# A nanobody against a bacterial nucleotidyltransferase

The starting design is a nanobody that rests all three CDR loops on a mostly helical patch of a bacterial nucleotidyltransferase.

Target: MENRLKYKIHQYADAVQNFEESLSIDFNKYPEVVIDSLKSGRVQKFKFCVELLWKTIKIYLWEINGIDSKSPKIVVKDFFNLDNCSVQEYEKLIEMLNDRNKLSHIYSKEQFEEIYNRVVQTLPVFLKVKKVLL

Starting design: QVQLVESGGGLVQAGGSLRLSCAASGFTFSKYAMRWYRQAPGKEREWVAAISAPRNITYYADSVKGRFTISRDNAKNTVYLQMNSLKPEDTAVYYCNVYLADRGIGIVSYWGQGTQVTVSA

Here is the predicted structure of the unmutated complex.
Amino acid sequence: MENRLKYKIHQYADAVQNFEESLSIDFNKYPEVVIDSLKSGRVQKFKFCVELLWKTIKIYLWEINGIDSKSPKIVVKDFFNLDNCSVQEYEKLIEMLNDRNKLSHIYSKEQFEEIYNRVVQTLPVFLKVKKVLL
Amino acid sequence: QVQLVESGGGLVQAGGSLRLSCAASGFTFSKYAMRWYRQAPGKEREWVAAISAPRNITYYADSVKGRFTISRDNAKNTVYLQMNSLKPEDTAVYYCNVYLADRGIGIVSYWGQGTQVTVSA
């Protein structure tokens, strides 16, 4: 149990660092077809971070507080209700869960770009959660 | 200094009852789940019951459901295990446990020294 949570926290932290590094790439140096691939890469890293975020918080809440949260949104709600984040951070986390789910149903560039623009602004919340877990 | 001290164990006949206590100190008791484990001779330690920090939500291993009740008193920093309808297979050393988030170290478990429960046929 103790080692399981520590391992998950490290997996989460590594995923967040990979996402963070992808955000440092200067798109102005590349042609459009390369930029499209880089955006897809950032989105894939975002999805991985979201998956690890709620799964790690689930284990954390069980180990520390004895709360067995059954679904991703309940996990985030219980995390907020236990004073681990602000209401603004909670609302952003819910939006991120929704955006992860929407990415499975994208059929147009316009839909992708709308979600993508939110994705590139999520790093601060991932870092805040990392700080709470460590 | 985190300390967990179990008490209330003893010898009891099958069908009898015991109430275990675990006095906790050295951390903010009301913020953390508390757990009971047991270890029978020649067996691995197994989880018995848990109680959540907020809402006092209780959880039990299948082998003790309906017979054991975990509770806590945050004013006394104490967790309890009421054991009813005891069976010889409940014979074990009973331990209380807490997992703390300890700054600079991470998540650490702490254990008491245990209290012996013996259930005679």

Numbering runs sequentially along each chain, without an antibody scheme. CDR1 and CDR2 hold the end of a target helix and the loop beyond it. Binder Lys31 and Ala53 make backbone hydrogen bonds to target Asn65, and binder Ala33 does so to target Ile64. CDR3 reaches across to the target's N-terminal helix. All structures and binding effects described here are computed predictions, not experimental findings.

Each round is compared with the template, meaning the best design so far.

## Round 1: A101L and V108K

In CDR3, Ala101 grazes target Ile64 and Val108 grazes target Glu2. The double mutant is flagged as probably binding more loosely than the template and is set aside. Its placement is uncertain, so contacts cannot show which mutation is responsible.

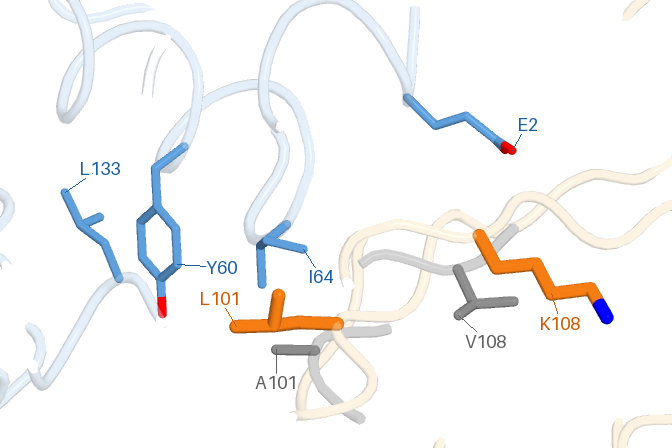
A101L and V108K beside target Glu2, Tyr60, Ile64 and Leu133, with old side chains gray, new ones orange and target residues blue. Each close-up shows one of several predicted models, with close polar atoms joined by dashes; the description keeps to bonds found in a majority of the models.

## Round 2: A33H and A50I

Ala33 in CDR1 bonds to the backbone of target Ile64 and touches Asn65, while Ala50 in CDR2 just reaches target Trp62. The predicted outcome is a large loss of affinity, and the template stands. No reliable binding arrangement emerges. Either larger side chain could disturb the fit around the helix end.

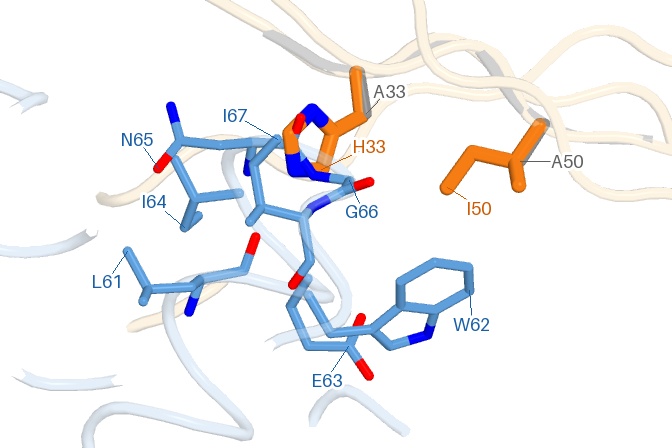
A33H and A50I laid onto the template's pose, with target residues Leu61 through Ile67.

## Round 3: A33F and S109T

Ala33 lies against target Ile64 and Asn65, and Ser109 in CDR3 hydrogen-bonds to target Glu2. Carrying both mutations, the binder is predicted to bind better, and it becomes the template.

Phe33 keeps the backbone bond and spreads its ring over target Trp62, Asn65 and Gly66, while Thr109 retains the bond to Glu2. Binder Arg35 trades a hydrogen bond to the Trp62 backbone for a salt bridge with target Glu63, and binder Ile107 gains a backbone bond to target Lys6. Binder Pro54 leaves target Leu82, and binder Tyr59 loses its bond to Gly66. Broader packing plausibly helps, although this round cannot divide the credit between the mutations.

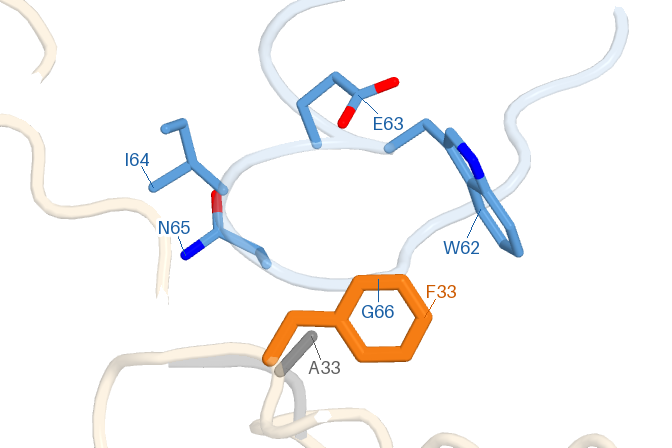
A33F with target residues Trp62 through Gly66.

## Round 4: Y99I

Tyr99 in CDR3 lies against target Met1, Glu2 and Glu63 and hydrogen-bonds to the Glu2 backbone. The Y99I variant shows much poorer predicted binding and is dropped. It cannot be placed reliably. Isoleucine branches right beside the backbone, a shape that may fit badly between the target helices.

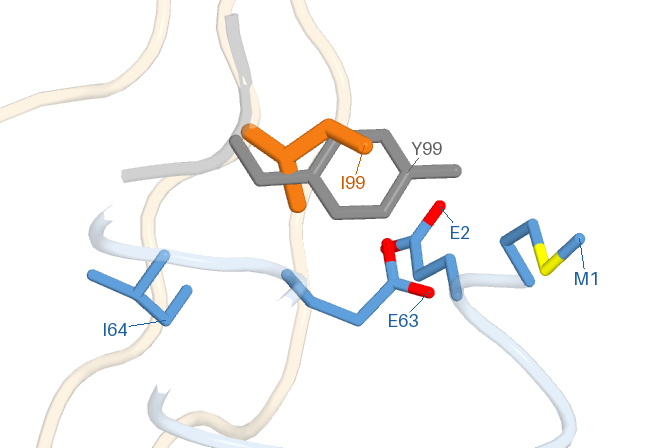
Y99I laid onto the template's pose, with target Met1, Glu2, Glu63 and Ile64.

## Round 5: I107Y

Ile107 in CDR3 nestles among target Leu5, Tyr60 and Ile64, with its backbone bonded to Lys6. I107Y is expected to bind far more loosely than the template, so isoleucine stays. The new contacts are uncertain, but a long ring with a polar tip may be too much for this largely nonpolar niche.

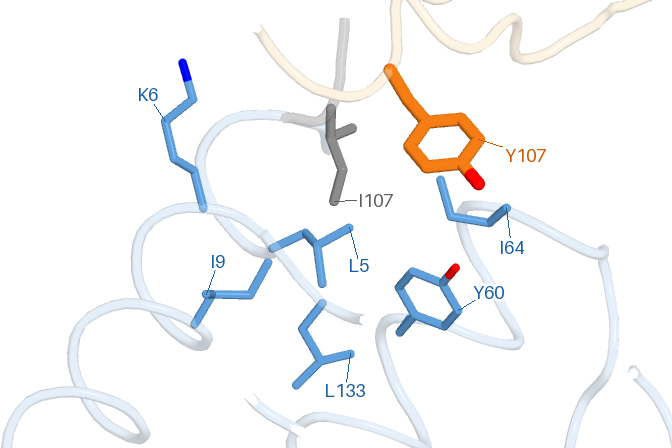
I107Y among target Leu5, Lys6, Ile9, Tyr60, Ile64 and Leu133.

## Round 6: F33V

Phe33 covers target Trp62, Asn65 and Gly66 and shares a backbone bond with Ile64. For F33V the prediction is a steep fall in affinity, and the template is kept. No dependable pose results. Valine lacks the ring's reach, and its branching might also crowd the closely paired backbones.

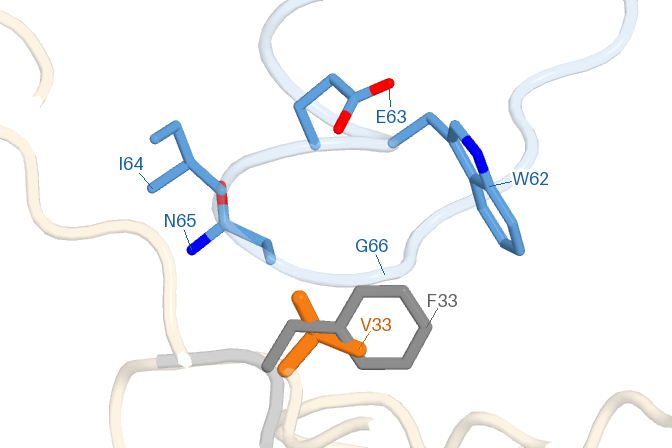
F33V beside target Trp62, Ile64, Asn65 and Gly66.

## Round 7: A101L

In the present template, Ala101 rests against target Tyr60 and Ile64. With A101L alone, the binder is impaired in modelled binding, and alanine remains.

Leu101 only skims target Tyr60, Val132, Leu133 and Leu134, and binder Tyr99 loses its packing against target Glu2. The added hydrocarbon seems to exchange a snug fit for glancing contacts.

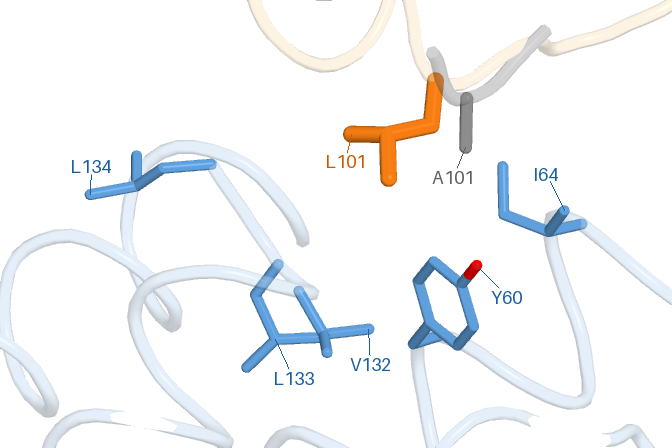
A101L with target Tyr60, Ile64, Val132, Leu133 and Leu134.

## Round 8: Y99H

Tyr99 spans the gap from target Met1 and Glu2 to Glu63. The Y99H variant shows far weaker computed binding and is discarded. Its position on the target is unresolved. An aromatic ring alone appears insufficient, and histidine may be too polar to replace tyrosine's packing surface.

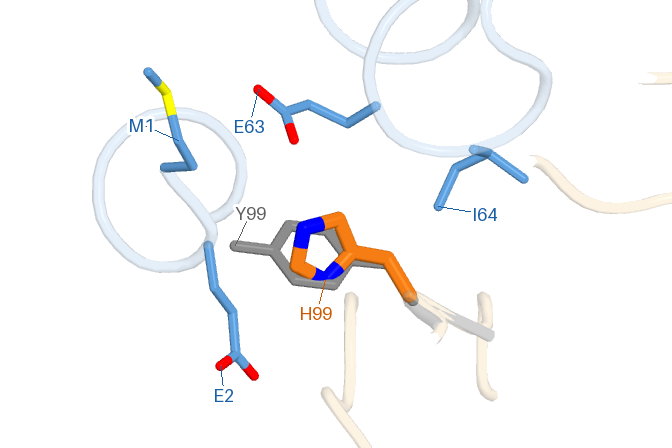
Y99H laid onto the template's pose, near target Met1, Glu2, Glu63 and Ile64.

## Round 9: F33A

This reversion removes the ring that covers target Trp62, Asn65 and Gly66, while leaving binder Thr109 in place. F33A is flagged as probably looser than the template, so Phe33 is retained.

Ala33 still bonds to target Ile64 and touches Asn65, but no longer covers Trp62 or Gly66. Binder Arg35 and Tyr59 recover their original hydrogen bonds, while the salt bridge to target Glu63 and the Thr109 bond to target Glu2 disappear. This isolates a contribution from phenylalanine, which may act both through packing and by settling the rest of the interface.

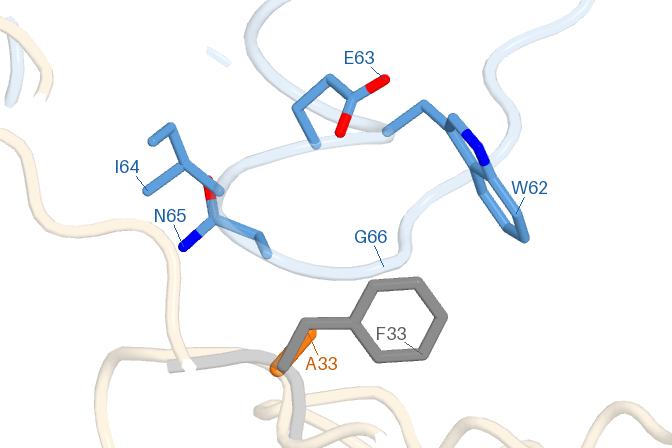
F33A with target residues Trp62 through Gly66.

## Round 10: Y59F and R103D

Tyr59 in CDR2 leans on target Trp62, and Arg103 in CDR3 brushes target Val132 and Leu134. The predicted result is a large loss of affinity, and neither mutation is adopted. There is no trustworthy structure to interpret. The pair removes a hydroxyl and reverses a charge near the target's C-terminus, and either change could be costly.

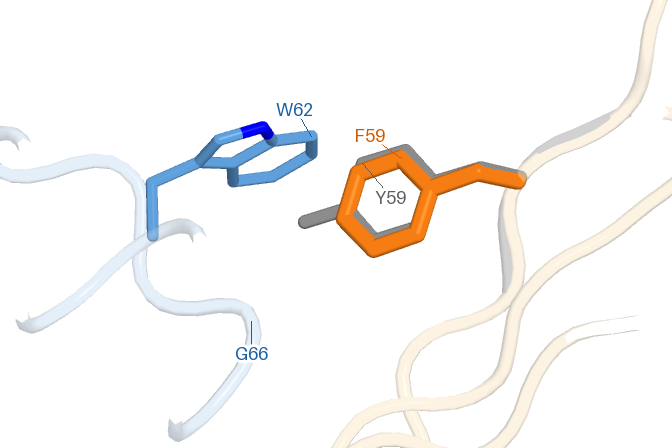
Y59F laid onto the template's pose, with target Trp62 and Gly66.

## Round 11: T109Q

Thr109 hydrogen-bonds to target Glu2. Carrying T109Q, the binder is predicted to be severely impaired, and threonine stays. Glutamine's contacts cannot be assigned. Although it can donate hydrogen bonds, it may overshoot a partner that both serine and threonine reach with a short hydroxyl side chain.

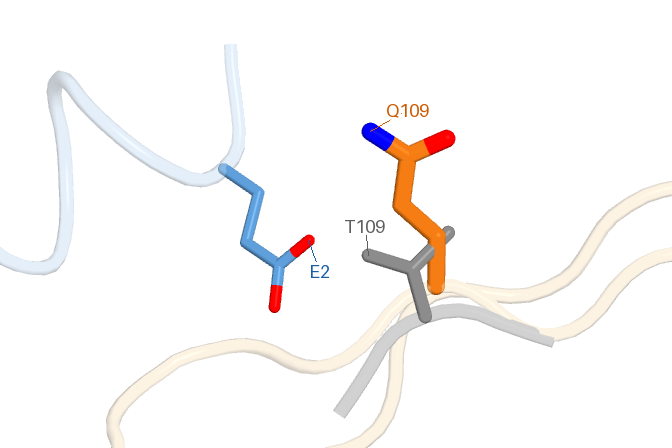
T109Q laid onto the template's pose, beside target Glu2.

## Round 12: R103Y

Arg103 makes only light contact with target Val132 and Leu134. The R103Y variant shows much poorer modelled binding, leaving the template as it is. No clear pose emerges, and arginine's slight contacts do not explain so large an effect. A role for its charge or in shaping CDR3 is possible.

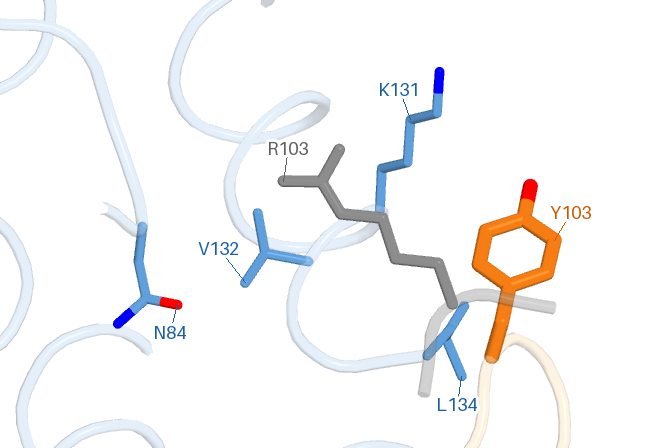
R103Y laid onto the template's pose, with target Asn84, Lys131, Val132 and Leu134.

## Round 13: Y59I

Tyr59 sits against the indole of target Trp62. Y59I is expected to bind much more loosely than the template and is not kept. The variant's geometry is uncertain, but a short, branched side chain may be unable to meet tryptophan as a flat ring does.

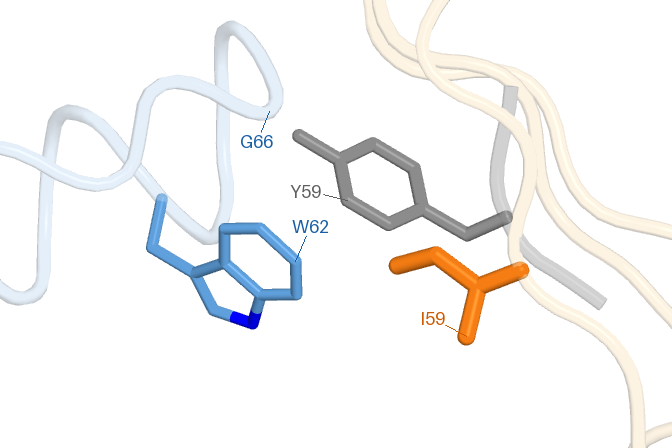
Y59I beside target Trp62 and Gly66.

## Round 14: Y99L

Tyr99 contacts target Met1, Glu2 and Glu63 and bonds to the Glu2 backbone. The predicted outcome of Y99L is a gain of affinity, and this variant becomes the template.

Leu99 gives up Met1 and the hydrogen bond, keeps Glu2 and Glu63, and reaches target Ile64, which binder Ile107 now leaves. The tyrosine's bond therefore appears dispensable. Leucine is less polar than histidine and branches farther from the backbone than isoleucine, which may explain why it suits the site when they do not.

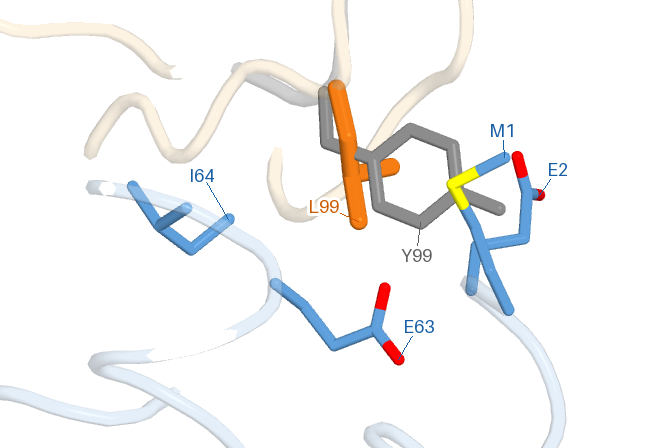
Y99L with target Met1, Glu2, Glu63 and Ile64.

## Round 15: A101H

Ala101 sets its methyl group against target Tyr60 and Ile64. Carrying A101H, the binder improves in predicted binding and takes over as the template.

His101 both touches and hydrogen-bonds to target Tyr60, lies against Leu133, and bonds to the backbone of Leu134. Leucine at this position reaches the same region but has no polar side-chain atoms, so the gain likely comes from combining reach with hydrogen bonding.

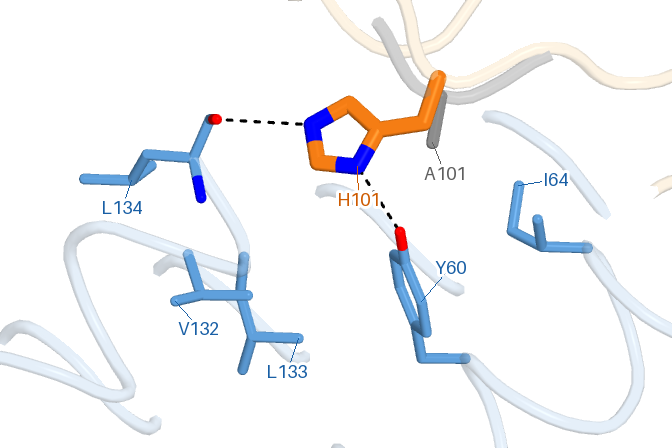
A101H with target Tyr60, Ile64, Val132, Leu133 and Leu134.

## Round 16: S52Y and H101V

Ser52 in CDR2 sits against target Gly66, and His101 links target Tyr60 with Leu133 and Leu134. The double variant shows far poorer predicted binding, and the template holds. It has no well-defined placement. Valine cannot form histidine's side-chain hydrogen bonds, and tyrosine may crowd Gly66, but the effects cannot be separated.

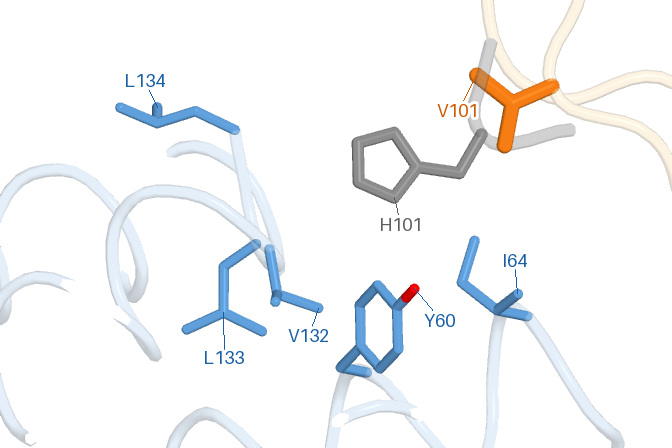
H101V beside target Tyr60, Ile64, Val132, Leu133 and Leu134.

## The resulting design

The best design is that of round 15, which carries A33F, Y99L, A101H and S109T. It is predicted to bind far better than the starting design, and its interface is modelled with confidence.

Final design: QVQLVESGGGLVQAGGSLRLSCAASGFTFSKYFMRWYRQAPGKEREWVAAISAPRNITYYADSVKGRFTISRDNAKNTVYLQMNSLKPEDTAVYYCNVLLHDRGIGIVTYWGQGTQVTVSA

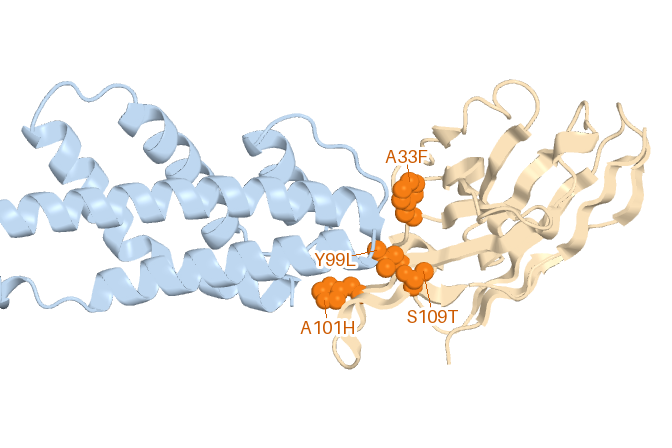
The whole final complex, with the target pale blue, the binder pale orange and the side chains that differ from the start as orange spheres.

## What this target wants from a binder

The predictions favor a backbone grip on target Ile64 and Asn65, made by binder positions 31, 33 and 53. Around it, they favor phenylalanine at 33 and tyrosine at 59 against target Trp62, with binder Arg35 placed to pair with target Glu63.

In CDR3, they favor leucine at 99 against target Glu2, Glu63 and Ile64, and histidine at 101 to hydrogen-bond with target Tyr60 and the Leu134 backbone. Position 107 suits an aliphatic isoleucine beside target Leu5, and 109 a short hydroxyl side chain facing Glu2. Binder Arg103 is best retained despite its sparse contacts.

The predictions disfavor beta-branched replacements at 33, 59 and 99, alanine at 33, histidine at 99, leucine at 101, tyrosine at 103 or 107, and glutamine at 109. Larger residues at 50, 52 and 108 appear only in unfavorable pairs, so the case against them is weaker. Across this surface, side-chain shape and well-placed polar groups seem to matter more than added bulk.